# Designing an antibody Fv against the Pik-1 HMA domain

The target is the HMA domain of the rice disease resistance protein Pik-1: MQKIVFKIPMVDDKSRTKAMSLVASTVGVHSVAIAGDLRDEVVVVGDGIDSINLVSALRKKVGHAELLQV

The starting Fv, numbered sequentially along each chain: VH: EVQLVQSGAEVKKPGASVKVSCKASGYTFTDFFMHWVRQAPGQGLEWIGGIFPLVNFIKYRQKFQGRVTMTADTSTSTVYMELSSLRSEDTAVYYCARVYEDEENDYISHAMGVWGQGTLVTVSS VL: DVQVTQSPSSLSASVGDRVTITCRSSQSLYFGDGINLLSWYLHKPGKAPQLLIYEASNRASGVPDRFSGSGSGTDFTLTISSLQPEDFATYYCMQDYDFPYTFGQGTKVEIK

The two are predicted to dock like this:
């Protein structure tokens, strides 16, 4: 069960579009990743995921998220 | 406003391939999941797969794995679905569909809210 | 894979009738936070499908009030409170909880 991290304050663009469309539509995800320069945020690759219910559905559809753990 | 326009009908022989396009407009193309769904004559709706261009996330229904390829061209805001090794049971109308955005609540659903007009693909000998 | 099954497969009704279609999932579609990931679509021959209900009970924009959805977990219902002539169509539920997304087999509503 690999893991991932989050962290997504920025911008808008509809908050990075809703944070990557609620992290690639969740449940067992499988990759995503994109952070970097301006829009820091990260991404995950999963398999059972949940990560606290995807950080509480990215703090309720995209507020500040965070949670950076493996 | 938001529109998905698909390429025209195709007639193919068994064994050939078909590539259907879906051109999007009225929204930021990369930021929404796009799905492909088909309906064969007399049958129900069947999900084929989906692609999220922003992060190049792609999923296919297993029965199509190995025969289907979905790609996105961000410069033209177009998604493609290519299905190879066609058989008669692949005769169907193929739809692209983008997820629904509830603008009032600033929320993006998994449900398919905007649909292309459909592309009939006929596979016959 | 998650499977969903609709009932009935077809029905005939008159304008003004109340129509109820059910959808049952092979596993819970509860995502958390009160959300159940099931959607309902209307499909007429020659037209693209149209989203009616998302997350089990939310009406999509522009969908008439006579359509409502309810249910949770594994059992869901679409209700048309007063059938109109334009409502004859085939209705599908779809679970959008986990890939691959799967549709019910459809319910054809015919107007007498």
């Amino acid at each position: 069960m690999q893991k991932i991290v989050f962290k997504i304050p920025m911008v808008d663009d509809k908050s990075r579009t809703k944070a990557m469309s609620l992290v690639a539509s969740t449940v067992g995800v499988h990759s995503v990743a994109i952070a970097g320069d301006l829009r820091d945020e990260v991404v995950v690759v999963g398999d059972g995921i949940d990560s606290i219910n995807l950080v509480s559905a990215l703090r309720k559809k995209v507020g500040h998220a965070e949670l950076l753990q493996v | 406003e938001v529109q998905l326009v698909q390429s025209g009908a195709e007639v193919k022989k068994p064994g050939a391939s078909v590539k259907v396009s879906c051109k999007a407009s009225g929204y930021t193309f990369t930021d929404f999941f796009m799905h492909w769904v088909r309906q064969a004559p007399g049958q129900g709706l069947e999900w084929i797969g989906g692609i999220f261009p922003l992060v190049n996330f792609i999923k296919y229904r297993q029965k199509f794995q190995g025969r289907v390829t979905m790609t996105a061209d961000t410069s033209t805001s177009t998604v493609y679905m290519e299905l190879s090794s066609l058989r008669s049971e692949d005769t169907a109308v193929y739809y692209c569909a983008r997820v629904y955005e509830d603008e009032e609540n600033d929320y993006i659903s998994h449900a398919m809210g905007v649909w292309g007009q459909g592309t009939l693909v006929t596979v016959s000998s | 894979d998650v499977q969903v099954t609709q009932s009935p497969s077809s029905l005939s009704a008159s304008v003004g009738d109340r129509v109820t279609i059910t959808c049952r999932s092979s596993q819970s579609l509860y995502f958390g936070d009160g959300i159940n990931l099931l959607s309902w679509y209307l499909h007429k021959p020659g037209k693209a499908p149209q989203l009616l209900i998302y997350e089990a009970s939310n009406r999509a924009s522009g969908v008439p009030d006579r359509f409502s959805g309810s249910g949770s977990g594994t059992d869901f219902t679409l209700t048309i409170s007063s059938l109109q002539p334009e409502d004859f169509a085939t209705y599908y539920c779809m679970q959008d909880y986990d890939f691959p997304y799967t549709f019910g087999q459809g319910t054809k509503v015919e107007i007498k």

Every structure and binding outcome described here is predicted by computation rather than measured.

## Aromatic and acidic positions in the VH and VL loops

The first design puts tryptophan in place of VH Phe33, phenylalanine in place of VL Asp33 and serine in place of VL Asp98. Predicted affinity stays equally poor. Neither this Fv nor the starting one docks reliably, so the start remains the running best.

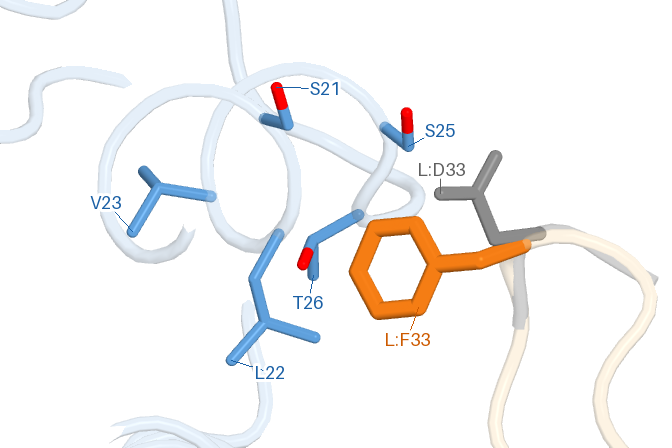
Phenylalanine (orange) in place of VL Asp33 (gray), with target residues Ser21, Ser25 and Thr26 (blue) and the old binder overlaid on the new pose. Only one of the repeated predictions is pictured each time, with dashes for its possible hydrogen bonds; the text goes by what most predictions agree on, which may be fewer bonds.

The second design has leucine in place of both VH Asp31 and VH Phe52, and tryptophan in place of VH Phe33. There is no predicted gain, and the binding position remains unresolved.

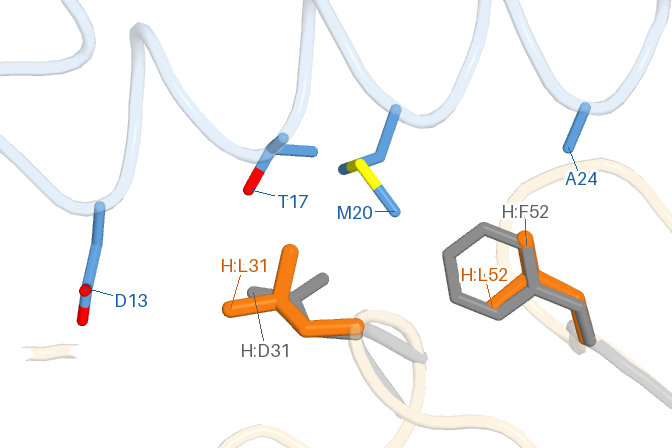
Leucines at VH 31 and 52, in an overlay with target Asp13, Thr17 and Met20.

Asparagine in place of VH Phe33, with histidine in place of VL Phe31, leaves predicted affinity just as low. These more polar side chains yield no dependable contacts.

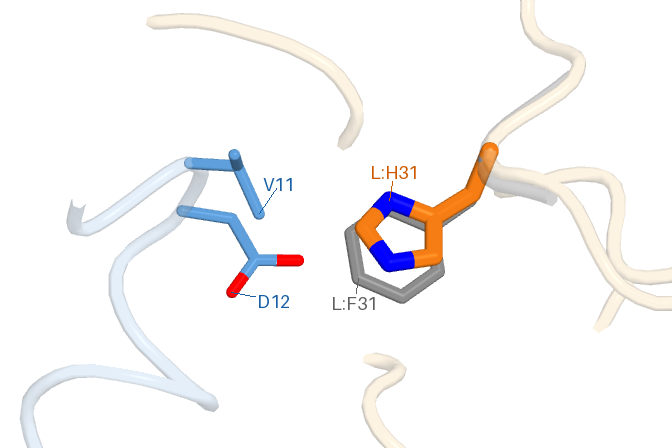
Histidine in place of VL Phe31, in an overlay with target Val11 and Asp12.

Next come glutamate in place of VH Phe33, tyrosine in place of VH Phe57 and tryptophan in place of VH Asp106. Predicted affinity is unchanged, and there is still no trustworthy interface to interpret.

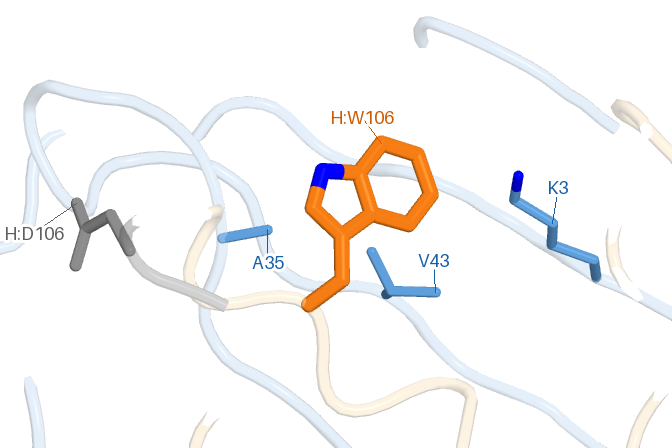
Tryptophan in place of VH Asp106, in an overlay with target Lys3, Ala35 and Val43.

Tyrosine in place of VH Phe32, with aspartate in place of VL Phe31, brings a large predicted gain. The Fv now has a defined position: VH Tyr32 rests against target Thr17, and VL Asp31 makes a backbone hydrogen bond with target Asn53. Both swaps add polarity, which may suit these polar partners, but neither is tested alone. Both enter the running best.

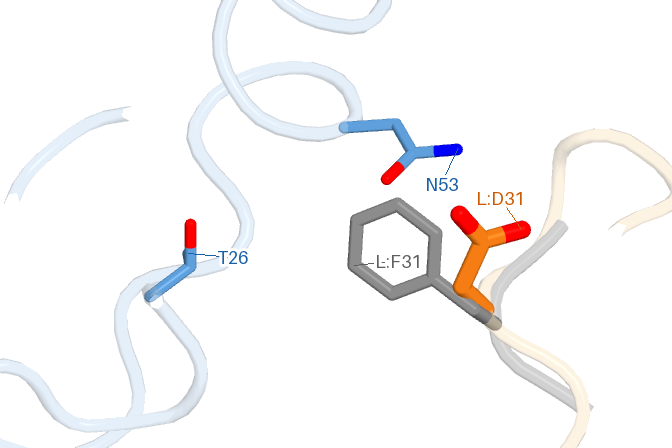
Aspartate in place of VL Phe31, with target Thr26 and Asn53.

## CDR-H3, CDR-L1 and the target's lysines

With asparagine in place of VH Asp106 and glutamine in place of VH Ile108, predicted affinity decreases sharply. VH Asp106 had formed a salt bridge with target Lys18, while VH Ile108 lay against target Thr17 and Lys18. Removing both the charge and the nonpolar surface around that lysine may explain why the docking becomes uncertain.

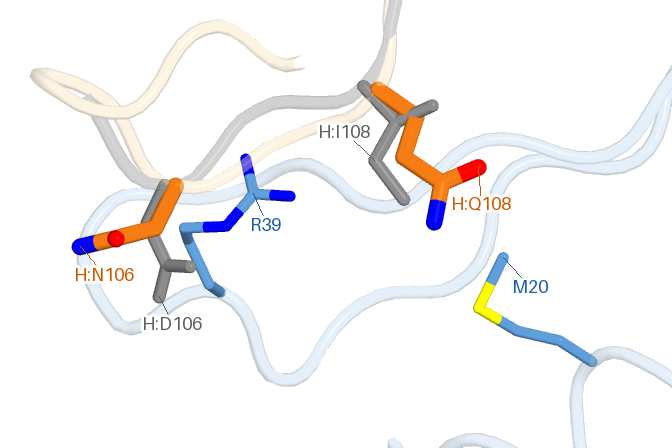
Asparagine at VH 106 and glutamine at VH 108, in an overlay with target Met20 and Arg39.

Leucine in place of VL Asp31 and phenylalanine in place of VL Gly32 leave predicted affinity about the same. VL Leu31 keeps the backbone bond to target Asn53, while VL Phe32 trades glycine's bond for packing against target Ser56, Ala57 and Lys60. Contacts elsewhere come and go, perhaps cancelling out, and the running best stands.

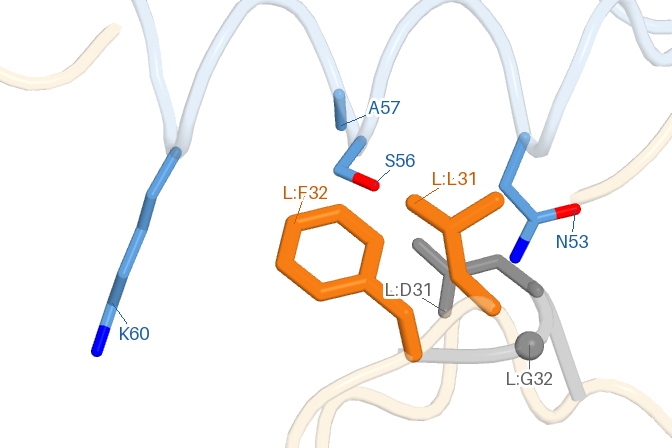
Leucine at VL 31 and phenylalanine at VL 32, with target Asn53, Ser56, Ala57 and Lys60.

Leucine in place of VH His110, with methionine in place of VL Asp33, causes a large predicted loss. The histidine had touched target Ser25, and the aspartate had grazed target Asn53, Ala57 and Lys60. The Fv no longer settles in one place, suggesting that these mostly polar surroundings disfavor at least one of the hydrophobic replacements.

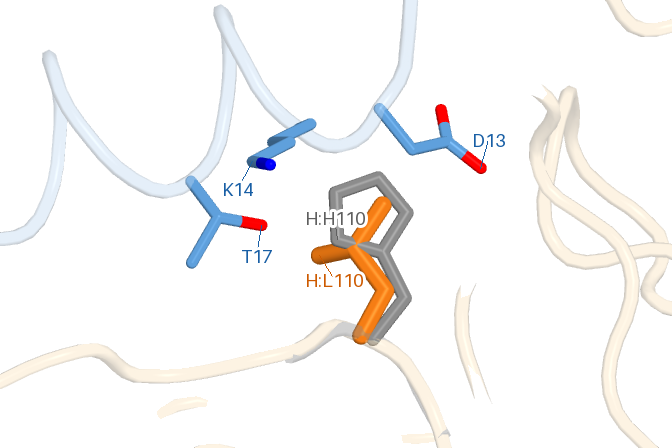
Leucine in place of VH His110, in an overlay with target Asp13, Lys14 and Thr17.

## CDR-H1 and its neighbors

The next design has glutamine in place of VH Asp31 and tyrosine in place of both VH Phe33 and VH Phe57. Predicted affinity decreases greatly, and reliable docking disappears. The aspartate had hydrogen-bonded to target Thr17, while both rings met target Ala24, with VH Phe57 also covering target Val29 and His30. Added hydroxyls may fit poorly on this partly nonpolar patch.

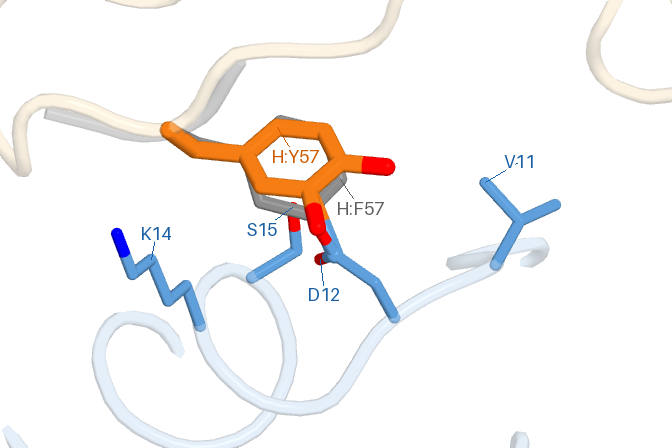
Tyrosine in place of VH Phe57, in an overlay with target Val11, Asp12 and Lys14.

Asparagine in place of VH Asp31, isoleucine in place of VH Phe33 and phenylalanine in place of VL Asp31 leave predicted affinity roughly level, and are not kept. VH Asn31 hydrogen-bonds to target Asp13 as well as Thr17, whereas the smaller VH Ile33 only brushes the surface. VL Phe31 retains the backbone bond to target Asn53, so that bond does not seem to require aspartate.

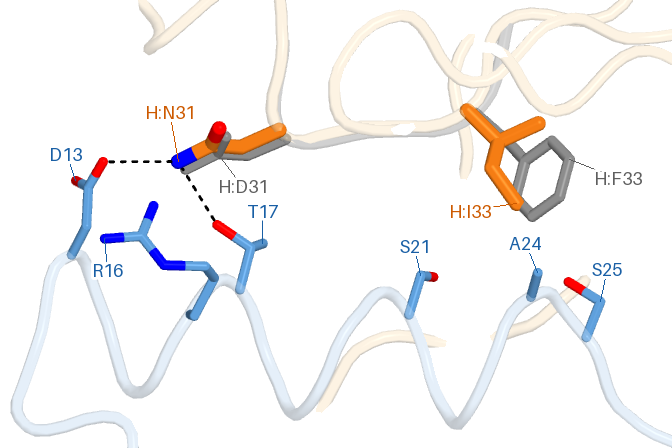
Asparagine at VH 31 and isoleucine at VH 33, with target Asp13, Thr17, Ser21 and Ser25.

## Along CDR-H3

Glutamate in place of VH Asp106 and tryptophan in place of VH Tyr107 give a large predicted loss. The old residues had engaged target Lys18 and Lys61, respectively, and now no dependable interface forms. Charge is conserved, so the extra length or bulk is a plausible cause.

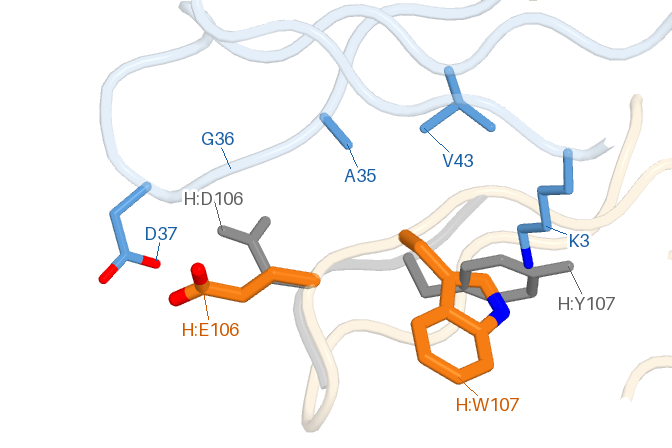
Glutamate at VH 106 and tryptophan at VH 107, in an overlay with target Lys3, Ala35 and Asp37.

With tyrosine in place of VH Glu101 and aspartate in place of VH Tyr107, predicted affinity increases. VH Asp107 preserves the packing against target Lys61 and adds a salt bridge. VH Tyr101 lightly touches target Lys14, where glutamate had no steady partner. The new charge pair is an attractive explanation, although either swap could contribute. This design becomes the running best.

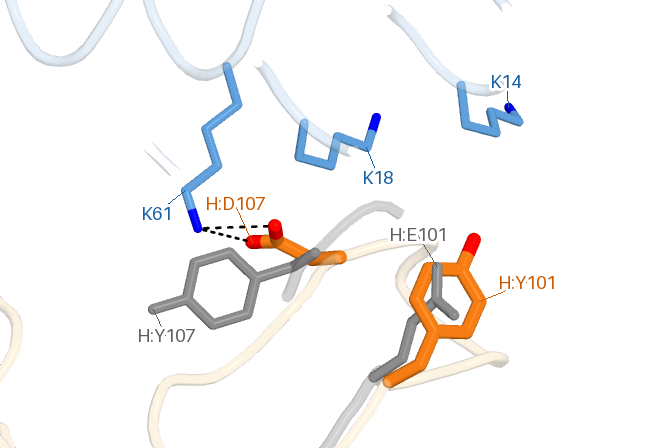
Tyrosine at VH 101 and aspartate at VH 107, with target Lys14, Lys18 and Lys61.

Leucine in place of VH Tyr101, with serine in place of VL Asp98, produces a large predicted loss. The leucine loses touch with target Lys14, and the serine only skims target Val27, against which aspartate had packed. Farther away, VH Asp31 and Leu54 lose contacts with target Arg16, and VH Lys59 loses its bond to target Val29, suggesting a wider shift of the interface.

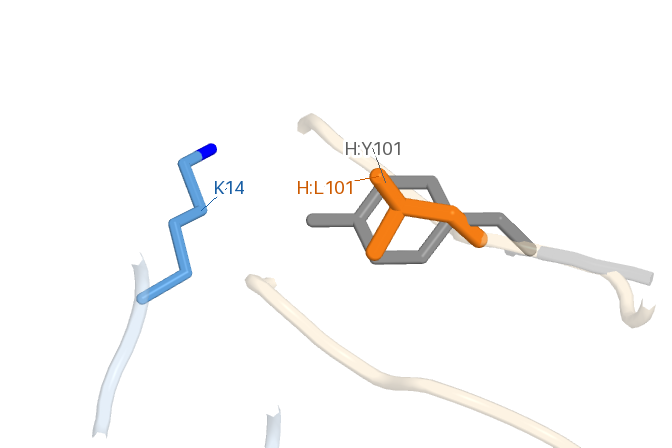
Leucine in place of VH Tyr101, with target Lys14.

When serine goes in place of VH His110 and threonine in place of VL Asp31, predicted affinity decreases steeply and the Fv's placement becomes doubtful. The histidine had rested on target Ser25, whereas the aspartate scarcely reached target Asn53. Since VL 31 has tolerated other residues, the shorter side chain at VH 110 is the likelier cause.

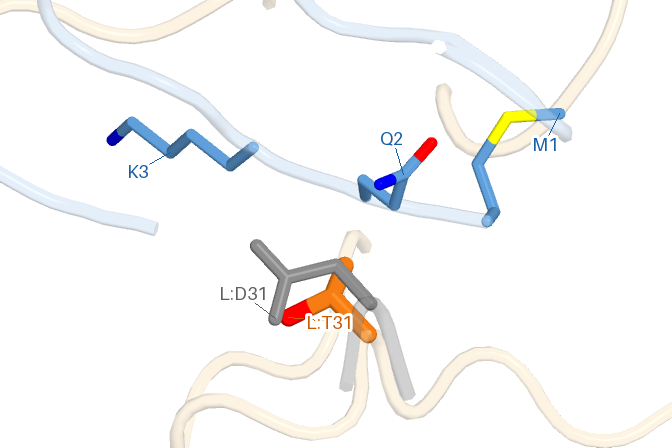
Threonine in place of VL Asp31, in an overlay with target Met1, Gln2 and Lys3.

## The target surface around Thr17, Ser25 and Asn53

Phenylalanine in place of VH Tyr32 and tryptophan in place of VH Phe33 lead to a predicted loss. VH Phe32 still meets target Thr17, and VH Trp33 even adds a hydrogen bond to target Ser25. These local contacts do not explain the result, though VH Asp106 loses its backbone bond with target Lys18.

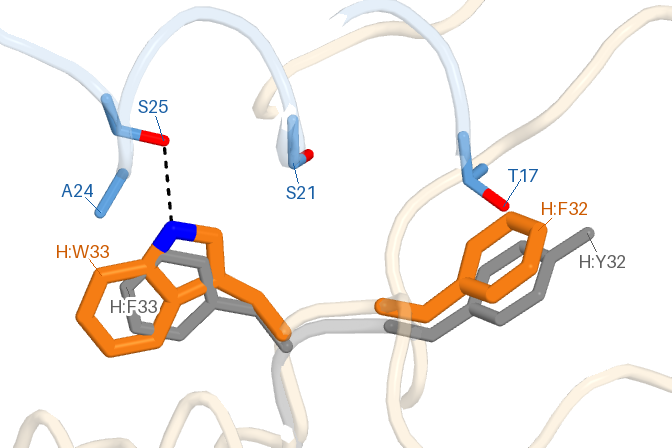
Phenylalanine at VH 32 and tryptophan at VH 33, with target Thr17, Ala24 and Ser25.

With glutamate in place of VH Asp106 and leucine in place of VL Asp31, predicted affinity decreases. VL 31 grazes target Asn53 as before. VH Glu106 keeps the backbone bond with target Lys18 but loses the salt bridge, probably because its extra methylene misplaces the charge.

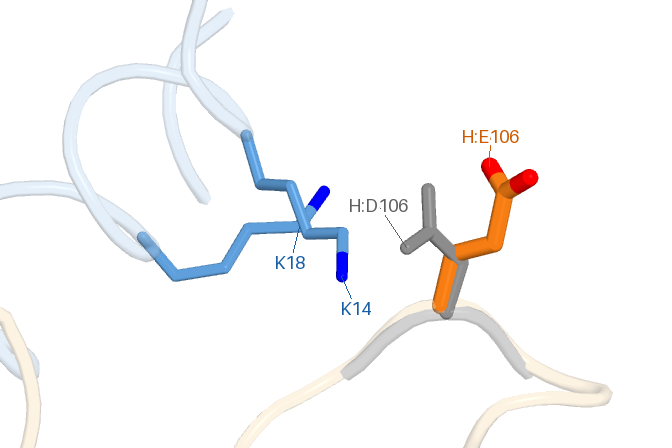
Glutamate in place of VH Asp106, with target Lys14 and Lys18.

Another design combines leucine in place of VH Phe52, arginine in place of VH His110 and isoleucine in place of VL Gly32. Predicted affinity increases. VH Leu52 stays against target Met20 but leaves target Ser21, which VH Phe33 picks up. VH Arg110 maintains contact with target Ser25, and VL Ile32 packs against target Asn53, which glycine hardly reached. A closer overall fit may explain the result, and all three swaps join the running best.

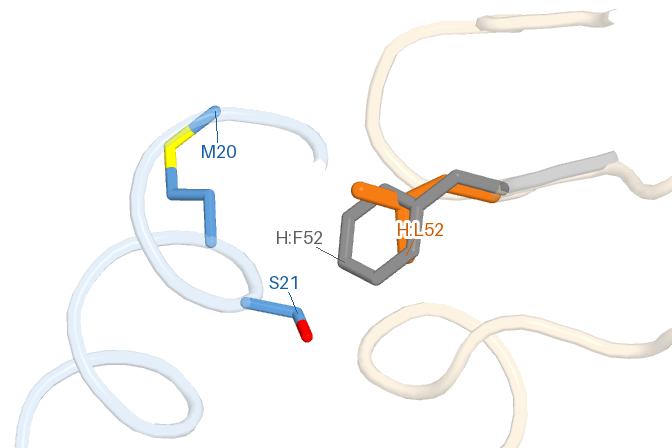
Leucine in place of VH Phe52, with target Met20 and Ser21.

Tyrosine in place of VH Asp107, with arginine in place of VL Ile32, brings a large predicted loss. The salt bridge to target Lys61 and the packing against target Asn53 give way to uncertain docking. Earlier designs docked with VH Tyr107, so repulsion between the arginine and target Lys60 or Lys61 may contribute.

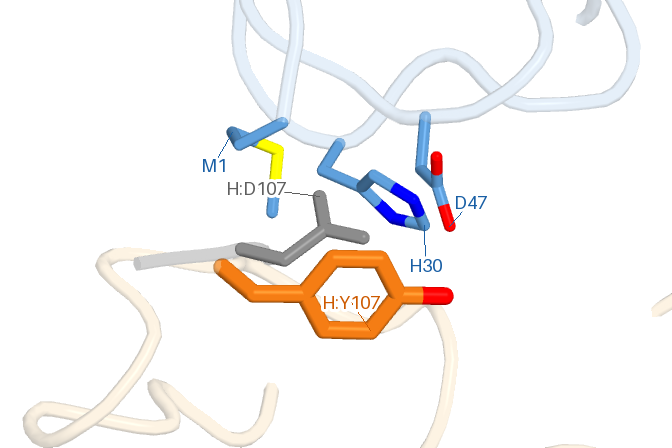
Tyrosine in place of VH Asp107, in an overlay with target Met1, His30 and Asp47.

## The whole interface

The best design overall is: VH: EVQLVQSGAEVKKPGASVKVSCKASGYTFTDYFMHWVRQAPGQGLEWIGGILPLVNFIKYRQKFQGRVTMTADTSTSTVYMELSSLRSEDTAVYYCARVYYDEENDDISRAMGVWGQGTLVTVSS VL: DVQVTQSPSSLSASVGDRVTITCRSSQSLYDIDGINLLSWYLHKPGKAPQLLIYEASNRASGVPDRFSGSGSGTDFTLTISSLQPEDFATYYCMQDYDFPYTFGQGTKVEIK

It carries VH Tyr32, Leu52, Tyr101, Asp107 and Arg110, with VL Asp31 and Ile32. Its predicted gain over the start is large, though confidence in the interface is only moderate.

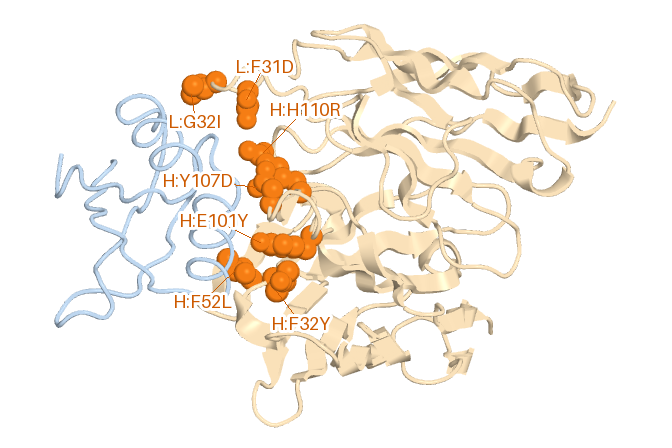
The final complex, with the target pale blue, the binder pale orange and side chains that differ from the start as orange spheres.

The predictions favor acidic side chains facing the target's basic ones. VH Asp31 pairs with target Arg16, VH Glu103 with target Lys14, VH Asp106 with target Lys18, VH Asp107 with target Lys61, and VL Asp33 with target Lys60.

They also favor nonpolar packing, with VH Phe33, Leu52, Leu54, Val55 and Phe57 over the target patch around Met20 and Ala24, and VH Ile108 against target Lys18. Tyrosine suits VH 32 beside target Thr17 and VH 101 beside target Lys14. A large polar residue suits VH 110 at target Ser25, while VL Ile32 and Asp98 meet target Asn53 and Val27, respectively.

Because the swaps came in groups, what to avoid is an inference. The predictions disfavor lengthening or neutralizing VH Asp106, serine or leucine at VH 110, enlarging VH Phe33, and positive charge at VL 32. VL 31 appears more tolerant, perhaps because its bond to the target involves the backbone.